# Reading a nanobody interface with a tail assembly chaperone

Our target was a tail assembly chaperone from Bacillota, or possibly one domain of it: MSYYPIELDKVRNFKYGMKALSLIEKKFKKPIAEIEAMQTGALSMEEYSVIMWAGLQHEDKDLTPDKVMELIDEHSSLMEATKIMWEALNSVFKTGEETGETKEKNK

Our starting nanobody, numbered sequentially along the chain, was: EVQLVESGGGLVQTGGSLRLSCTASGSSSSIRPMGWYRQVPGTQYELVAGITSSGSTKYEDSVKGRFTISRDNAKNTLYLQMNSLKPEDTGMYYCAGGNSVTGQPSWGQGTQVTVSS

A model of the two together, with the target as the first chain:
Amino acid sequence: MSYYPIELDKVRNFKYGMKALSLIEKKFKKPIAEIEAMQTGALSMEEYSVIMWAGLQHEDKDLTPDKVMELIDEHSSLMEATKIMWEALNSVFKTGEETGETKEKNK
Amino acid sequence: EVQLVESGGGLVQTGGSLRLSCTASGSSSSIRPMGWYRQVPGTQYELVAGITSSGSTKYEDSVKGRFTISRDNAKNTLYLQMNSLKPEDTGMYYCAGGNSVTGQPSWGQGTQVTVSS
Repeated sequence: MSYYPIELDKVRNFKYGMKALSLIEKKFKKPIAEIEAMQTGALSMEEYSVIMWAGLQHEDKDLTPDKVMELIDEHSSLMEATKIMWEALNSVFKTGEETGETKEKNK
Repeated sequence: EVQLVESGGGLVQTGGSLRLSCTASGSSSSIRPMGWYRQVPGTQYELVAGITSSGSTKYEDSVKGRFTISRDNAKNTLYLQMNSLKPEDTGMYYCAGGNSVTGQPSWGQGTQVTVSS
């Protein structure tokens, strides 16, 4: 039970469930594992806009990738938004293998 | 924890050149600098150039033919050679790279590039 809040026009939450991941793969037209930029962090702004939108869409179906980037520019910053976005993604992809830490909570 | 350190920015006249460098600083060598971003005044951030682990390069359309990204793996250093600079290239340039421990990108503090007419 994890959520990843970002302060925009209001507090919104990143969530990368199966639907969000499907939206990302649909927009990139390839499986996430084949998107090299996801492994390096050298994403274009267009790529960031899609990934961030996919993670926020569950709370607000009227959001678009362009609107999300406008909200980040107005209320936050690229660096803050990418930090929170990647924390949310890492909770799903488990880039370290430490899901079994004695104190971890989302099993 | 580990920081990317950019250098090579400055003030240059239109048509001039600069070479930016970005080196991983600190105790961890697991961070690999992979891309350059800029924030041009009045616009959102943009990826200027990126290079993949396989060596494939990617450039923003407005810089193709003028900028060259390269990487020295032995020095863990990323370079951006900027030629034929224009006033619209003015901005803060940030290096970004992957952090294999946390999975999130590490960002440098930025280096200012100012191109005067």

Let's begin with the site, where a short target loop, G41 to S44, lay between helices. From the binder's framework, Y37 hydrogen-bonded to the backbone of target L43, while L47 rested on target S44. Binder M34 and G98 met target T40, and binder K58 formed a salt bridge with target E47. Binder Q104 and P105, in CDR3, leaned against W86 on a target helix.

Every structure and binding outcome here was computed, and nothing was measured. In each round, a script mutated the best design so far, which I'll call the current lead.

## Round 1: T52->Y/S54->Y

The T52->Y/S54->Y variant was built from the starting design, and it was predicted to be the weaker binder. In CDR2, T52 had only grazed target E36, and S54 had no stable partner. With both tyrosines present, the binder could not be placed reliably. The rings may have been too bulky there, though we could not assign the blame to either one.

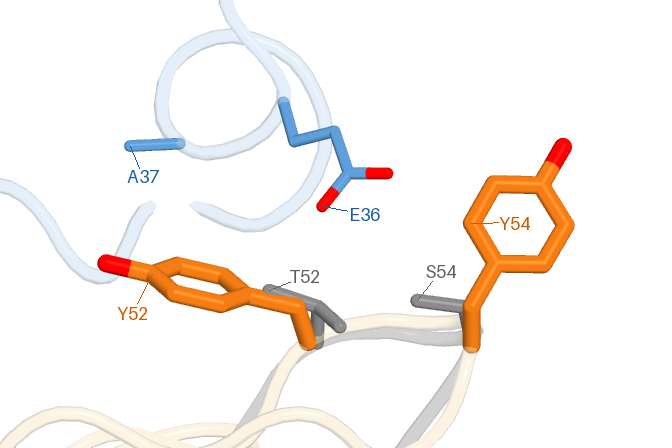
T52->Y/S54->Y is laid onto the earlier pose, with old side chains in gray, new ones in orange, and target E36 and A37 in blue. Throughout, dashed lines are the polar contacts of just the one model drawn; the text counts only contacts that most of the models share.

## Round 2: S54->I

Predicted affinity after S54->I stood about level with that of the current lead. Neither serine nor isoleucine kept up a contact with the target, which probably explains why a hydrophobic replacement mattered so little. The serine stayed.

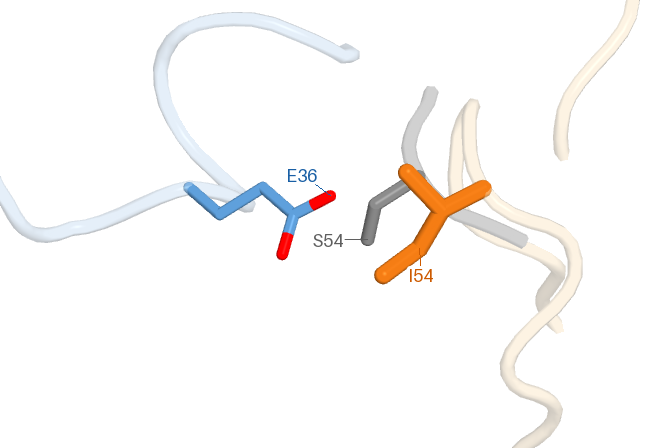
S54->I is shown with target E36.

## Round 3: G103->A

The bottom line on G103->A was poorer predicted binding. This CDR3 glycine had brushed target W86, and the alanine variant had no dependable binding arrangement. Glycine allows backbone angles that other residues resist, so even a methyl group may have disturbed the loop.

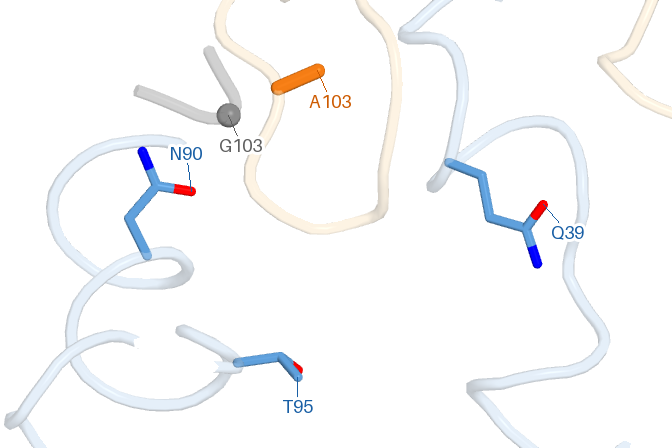
G103->A is shown with target Q39, N90 and T95.

## Round 4: G103->S/Q104->R

Variant G103->S/Q104->R behaved as a compromised binder in the predictions. Binder Q104 had rested against target W86, with G103 at the fringe of that contact, but the variant's placement was uncertain. Losing the glycine may again have mattered, although the arginine could also have contributed.

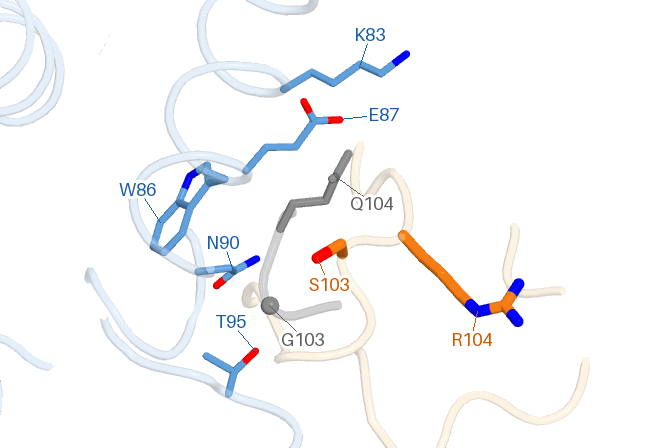
G103->S/Q104->R is laid onto the earlier pose, with target K83, W86, E87, N90 and T95.

## Round 5: G50->R/K58->R

The G50->R/K58->R variant came from the current lead, still the starting design, and was predicted to be by far the stronger binder. In CDR2, G50 had made no lasting contact. R50 lay against target A37, T40 and A42, hydrogen-bonded to the A42 backbone, and formed a salt bridge with target E47. Binder R58 kept the lysine's bridge to E47 and added target E46. Arginine plausibly suited this patch because its long stem can cover small residues while its charged tip reaches carbonyls and carboxylates.

Nearby, binder T52 and S54 gained hydrogen bonds to target E36, while contacts with target M79, T82 and W86 were lost. This round could not separate the two mutations, and both were carried forward.

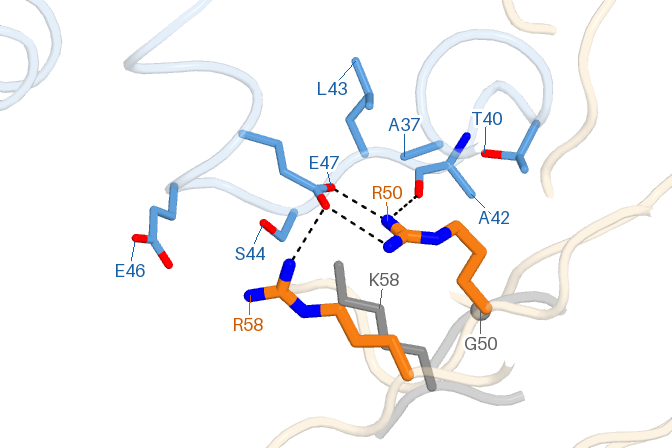
G50->R/K58->R is shown with target A37, T40, A42, L43, S44, E46 and E47.

## Round 6: A96->G

Computed affinity after A96->G fell below that of the current lead. At the base of CDR3, A96 had skimmed target T40 and G41, and the glycine just reached target A42. A backbone hydrogen bond from binder V101 to target K94 also disappeared. With so little direct contact at stake, added flexibility in CDR3 was one possible cause.

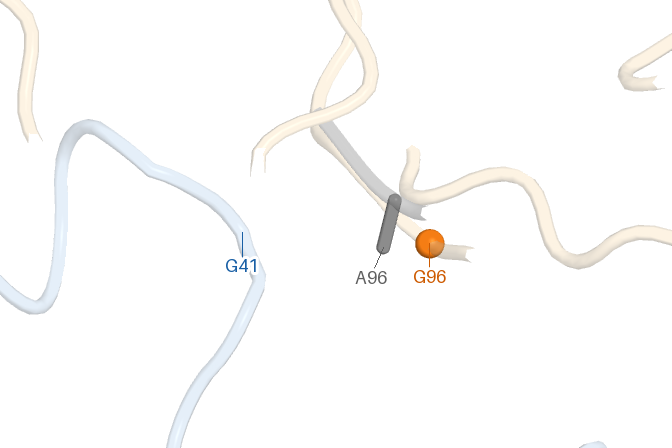
A96->G is shown with target G41.

## Round 7: G98->K

For G98->K, the bottom line was improved predicted binding. The lysine preserved the glycine's backbone-to-backbone hydrogen bond with target T40. It also bonded to the backbone of target M38 and lay against target Q39 and W86. A long chain with a terminal hydrogen-bond donor seemed to use space that glycine had left empty.

Further along CDR3, the G103 backbone bonded to target N90, Q104 settled against target K83, and P105 met target T82. The improvement came despite some losses, including binder R58's bridge to target E46 and binder V101's bond to target K94. K98 joined R50 and R58 in the current lead.

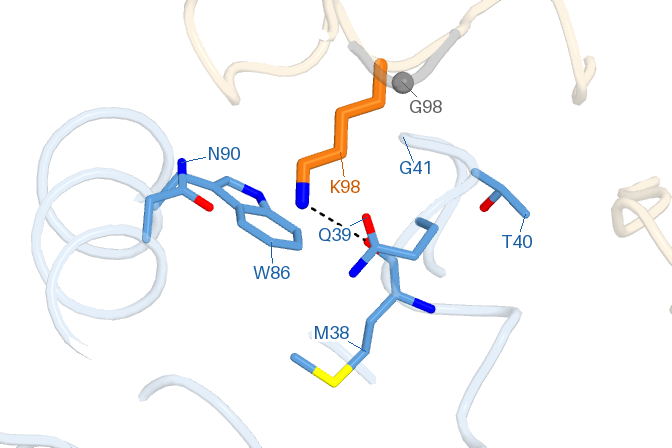
G98->K is shown with target M38, Q39, T40, G41, W86 and N90.

## Round 8: Q104->W/P105->R

Variant Q104->W/P105->R was modelled as a severely compromised binder. Binder Q104 had touched target K83 and bonded to its backbone, while P105 had nestled against target G41, T82 and W86. Afterward, no trustworthy complex emerged. Bulkier side chains, or the loss of proline's rigid ring, may have spoiled the fit of CDR3.

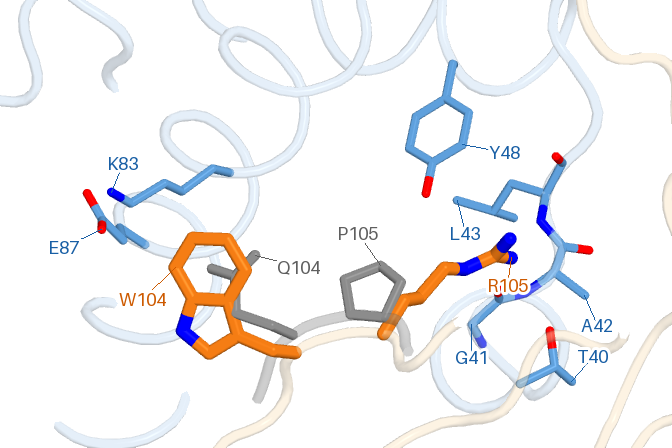
Q104->W/P105->R is laid onto the earlier pose, with target T40, G41, A42, L43, Y48, K83 and E87.

## Round 9: I51->H

Built from the current lead, the I51->H variant was predicted to be much the weaker binder. Binder I51 had made only glancing contact with target T40, yet histidine left the binding geometry unresolved. This position usually faces into the nanobody's own fold, so a polar ring may have unsettled CDR2.

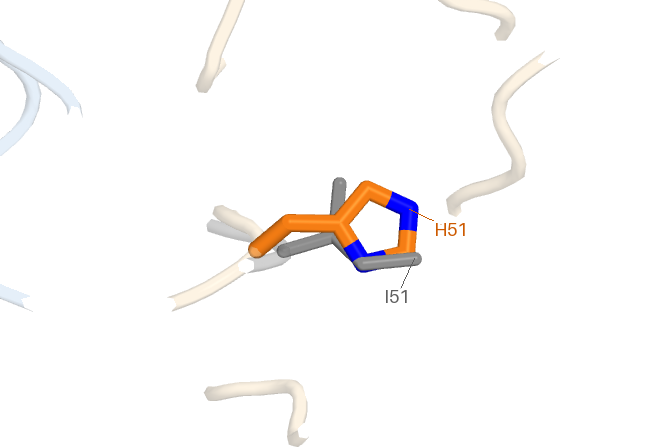
I51->H is laid onto the earlier pose, with no target residue close enough to be drawn.

## Round 10: R50->G

Predicted affinity after R50->G stood below that of the current lead. Glycine merely grazed target A42, giving up the arginine's packing, its bond to the loop backbone and its bridge to target E47. Binder Y37 and R58 found new bonds to the backbones of target G41 and A42, respectively, but these evidently did not compensate. This reversion isolated R50 as a contributor in its own right.

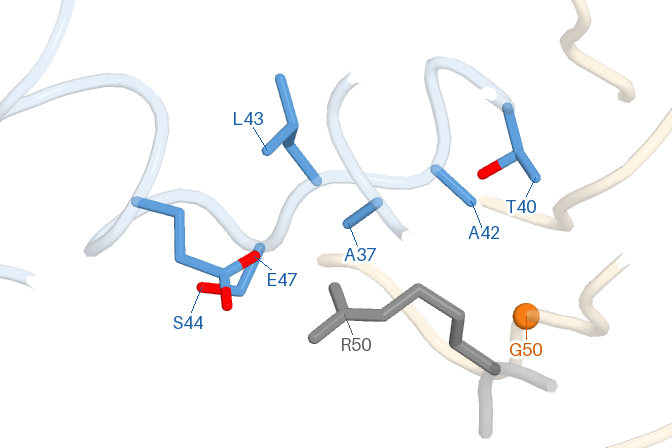
R50->G is shown with target A37, T40, A42, L43, S44 and E47.

## Round 11: G35->E

The verdict on G35->E was far poorer predicted binding. In CDR1, G35 had lightly touched target A42, and the glutamate variant could not be positioned with confidence. There was probably little room for a charged side chain so close to the target loop.

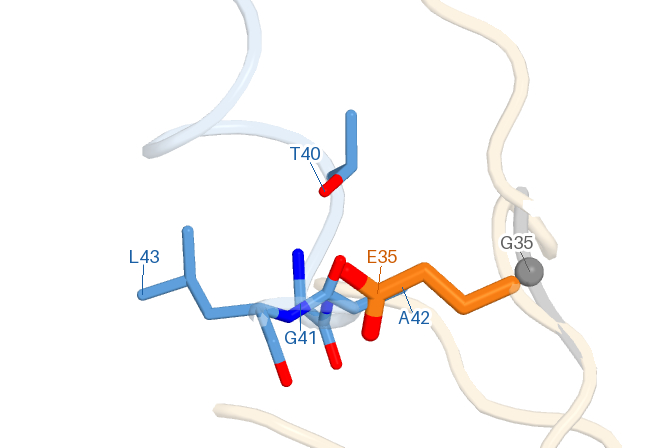
G35->E is laid onto the earlier pose, with target T40, G41, A42 and L43.

## Round 12: R50->A

Variant R50->A behaved as a badly compromised binder in the predictions. Like glycine, alanine scarcely reached target A42 and replaced none of the arginine's polar bonds. Binder T52 also lost its hydrogen bond to target E36. Lost reach and charge could account for both substitutions, but the contacts did not clearly explain why alanine cost more.

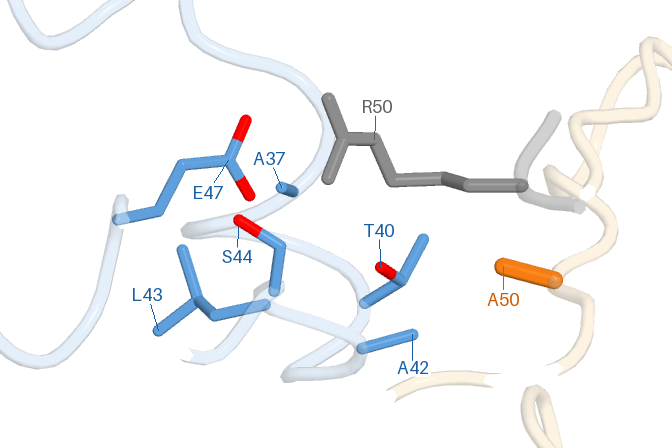
R50->A is shown with target A37, T40, A42, L43, S44 and E47.

## Round 13: I51->L

The I51->L variant was made from the current lead and computed to be the weaker binder by a wide margin. Leucine brushed target T40 just as isoleucine had. The losses appeared in CDR3, where Q104 let go of target K83 and P105 of target T82. Local contacts did not explain this, though together with the histidine result it suggested that isoleucine's particular shape supported the binding surface.

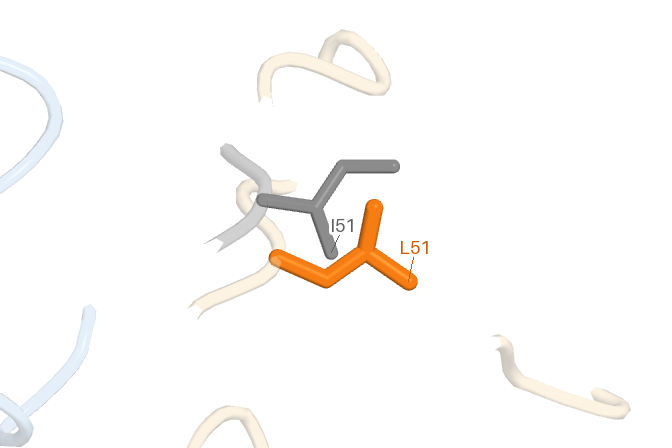
I51->L is shown, with no target residue near enough to be drawn.

## Round 14: A96->L/K98->N

Modelled affinity after A96->L/K98->N stood far below that of the current lead. Binder L96 gained packing against target G41 and A42. The shorter N98 bonded to the backbone of target Q39 and touched T40, but lacked the lysine's contacts with target M38 and W86. Binder T52 and S54 also lost their bonds to target E36. Either mutation could have been responsible, and new packing in one spot did not ensure a better fit overall.

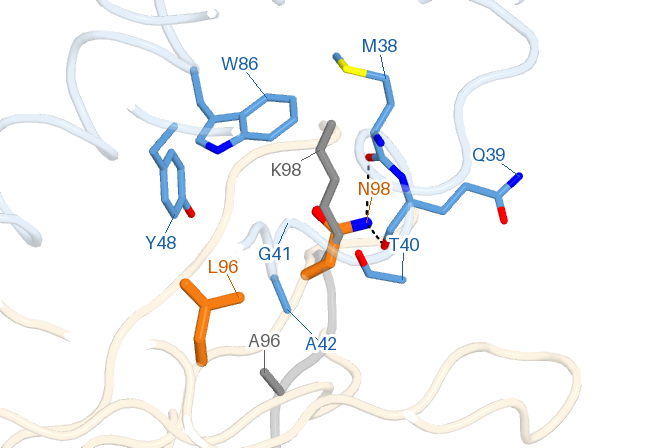
A96->L/K98->N is shown with target M38, Q39, T40, G41, A42, Y48 and W86.

## Round 15: M34->N/K98->R

The bottom line on M34->N/K98->R was poorer expected binding. In CDR1, N34 stayed against target T40 and added a bond to its backbone. Binder R98 still reached target M38 and W86 and bonded to target N90, but the backbone pairing with T40 was gone. Binder Q104 and P105 also lost packing against target K83 and T82. Those losses may have outweighed the new bonds, though neither mutation was tested alone.

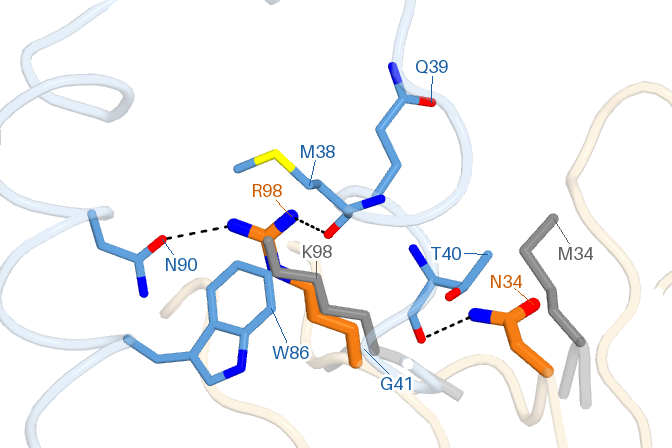
M34->N/K98->R is shown with target M38, Q39, T40, G41, W86 and N90.

## Round 16: I51->L/T102->Y

Variant I51->L/T102->Y came out of the predictions as a compromised binder. L51 lost isoleucine's faint contact with target T40, and binder P105 again left target T82. In CDR3, T102 had hardly reached target N90, whereas Y102 lay against target F93. The setback was smaller than with I51->L alone, so that aromatic contact may have offset some of the damage.

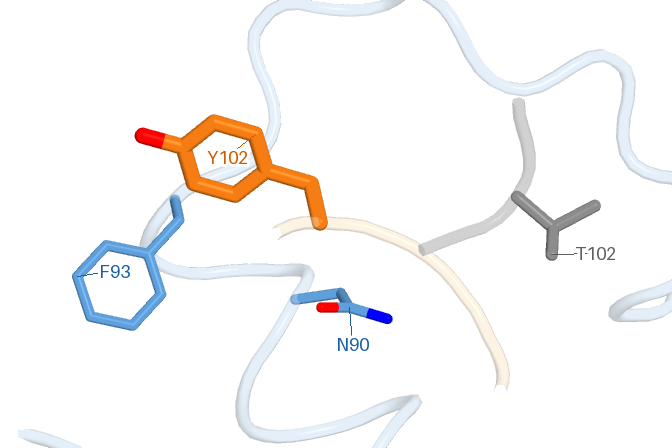
T102->Y is shown with target N90 and F93, the old binder laid onto the new pose.

## Round 17: R50->G/K98->Y

The R50->G/K98->Y variant was built from the current lead and was predicted to be the far weaker binder. G50 only skimmed target A42. Y98 brushed target Q39 and T40, without the lysine's hydrogen bonds or its packing against target W86. The binder shifted, and its Q104 lost hold of target K83. Since R50->G alone had cost less, the tyrosine probably added harm of its own.

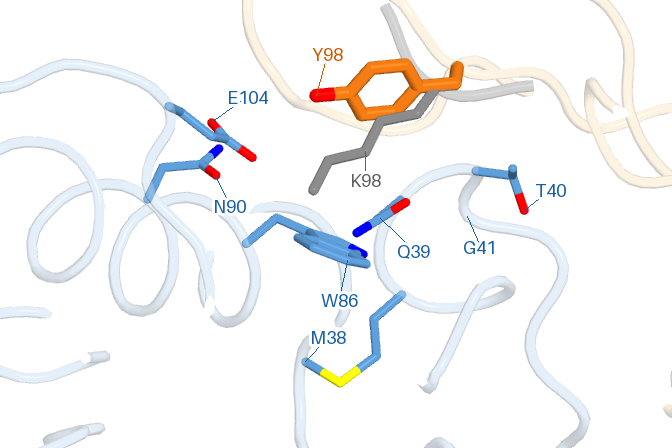
K98->Y is shown with target M38, Q39, T40, G41, W86, N90 and E104.

## The final design and what the target asked for

The best design carried G50->R/K58->R/G98->K. It was predicted to bind far better than the start, with a confidently modelled interface.

Its sequence was: EVQLVESGGGLVQTGGSLRLSCTASGSSSSIRPMGWYRQVPGTQYELVARITSSGSTRYEDSVKGRFTISRDNAKNTLYLQMNSLKPEDTGMYYCAGKNSVTGQPSWGQGTQVTVSS

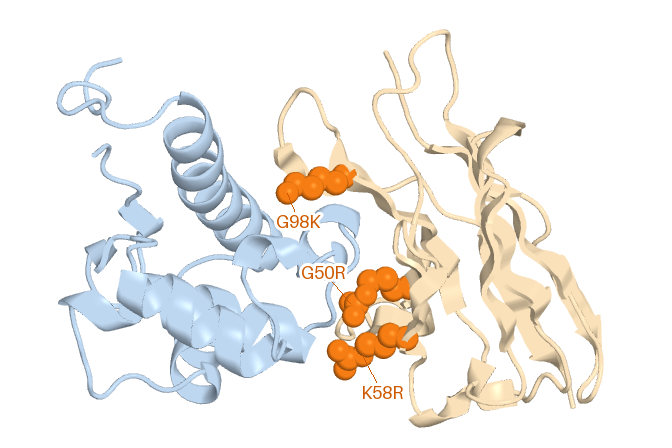
The whole final complex is shown with the target in pale blue, the binder in pale orange, and the side chains from G50->R/K58->R/G98->K as orange spheres.

So what should you take away? The predictions favored long, positively charged side chains that both packed against the target's A37 to E47 stretch and bonded to its backbone. At binder position 50, that meant arginine, reaching target A42 and E47. At 98, it meant lysine, reaching target M38 and W86 while keeping the backbone pairing with T40. Binder R58 also bridged to target E47, although its advantage over lysine was never isolated.

Around these, the favored interface kept binder M34, Y37 and L47 against target T40 to S44, the small hydroxyl side chains of T52 and S54 at target E36, and Q104 and P105 against the target helix bearing K83 and W86.

The predictions also favored leaving several lightly contacting binder residues alone, namely G35, I51, A96 and G103. They went against shrinking position 50, against paired bulky replacements at 52 and 54 or at 104 and 105, and against every tested combination that replaced K98.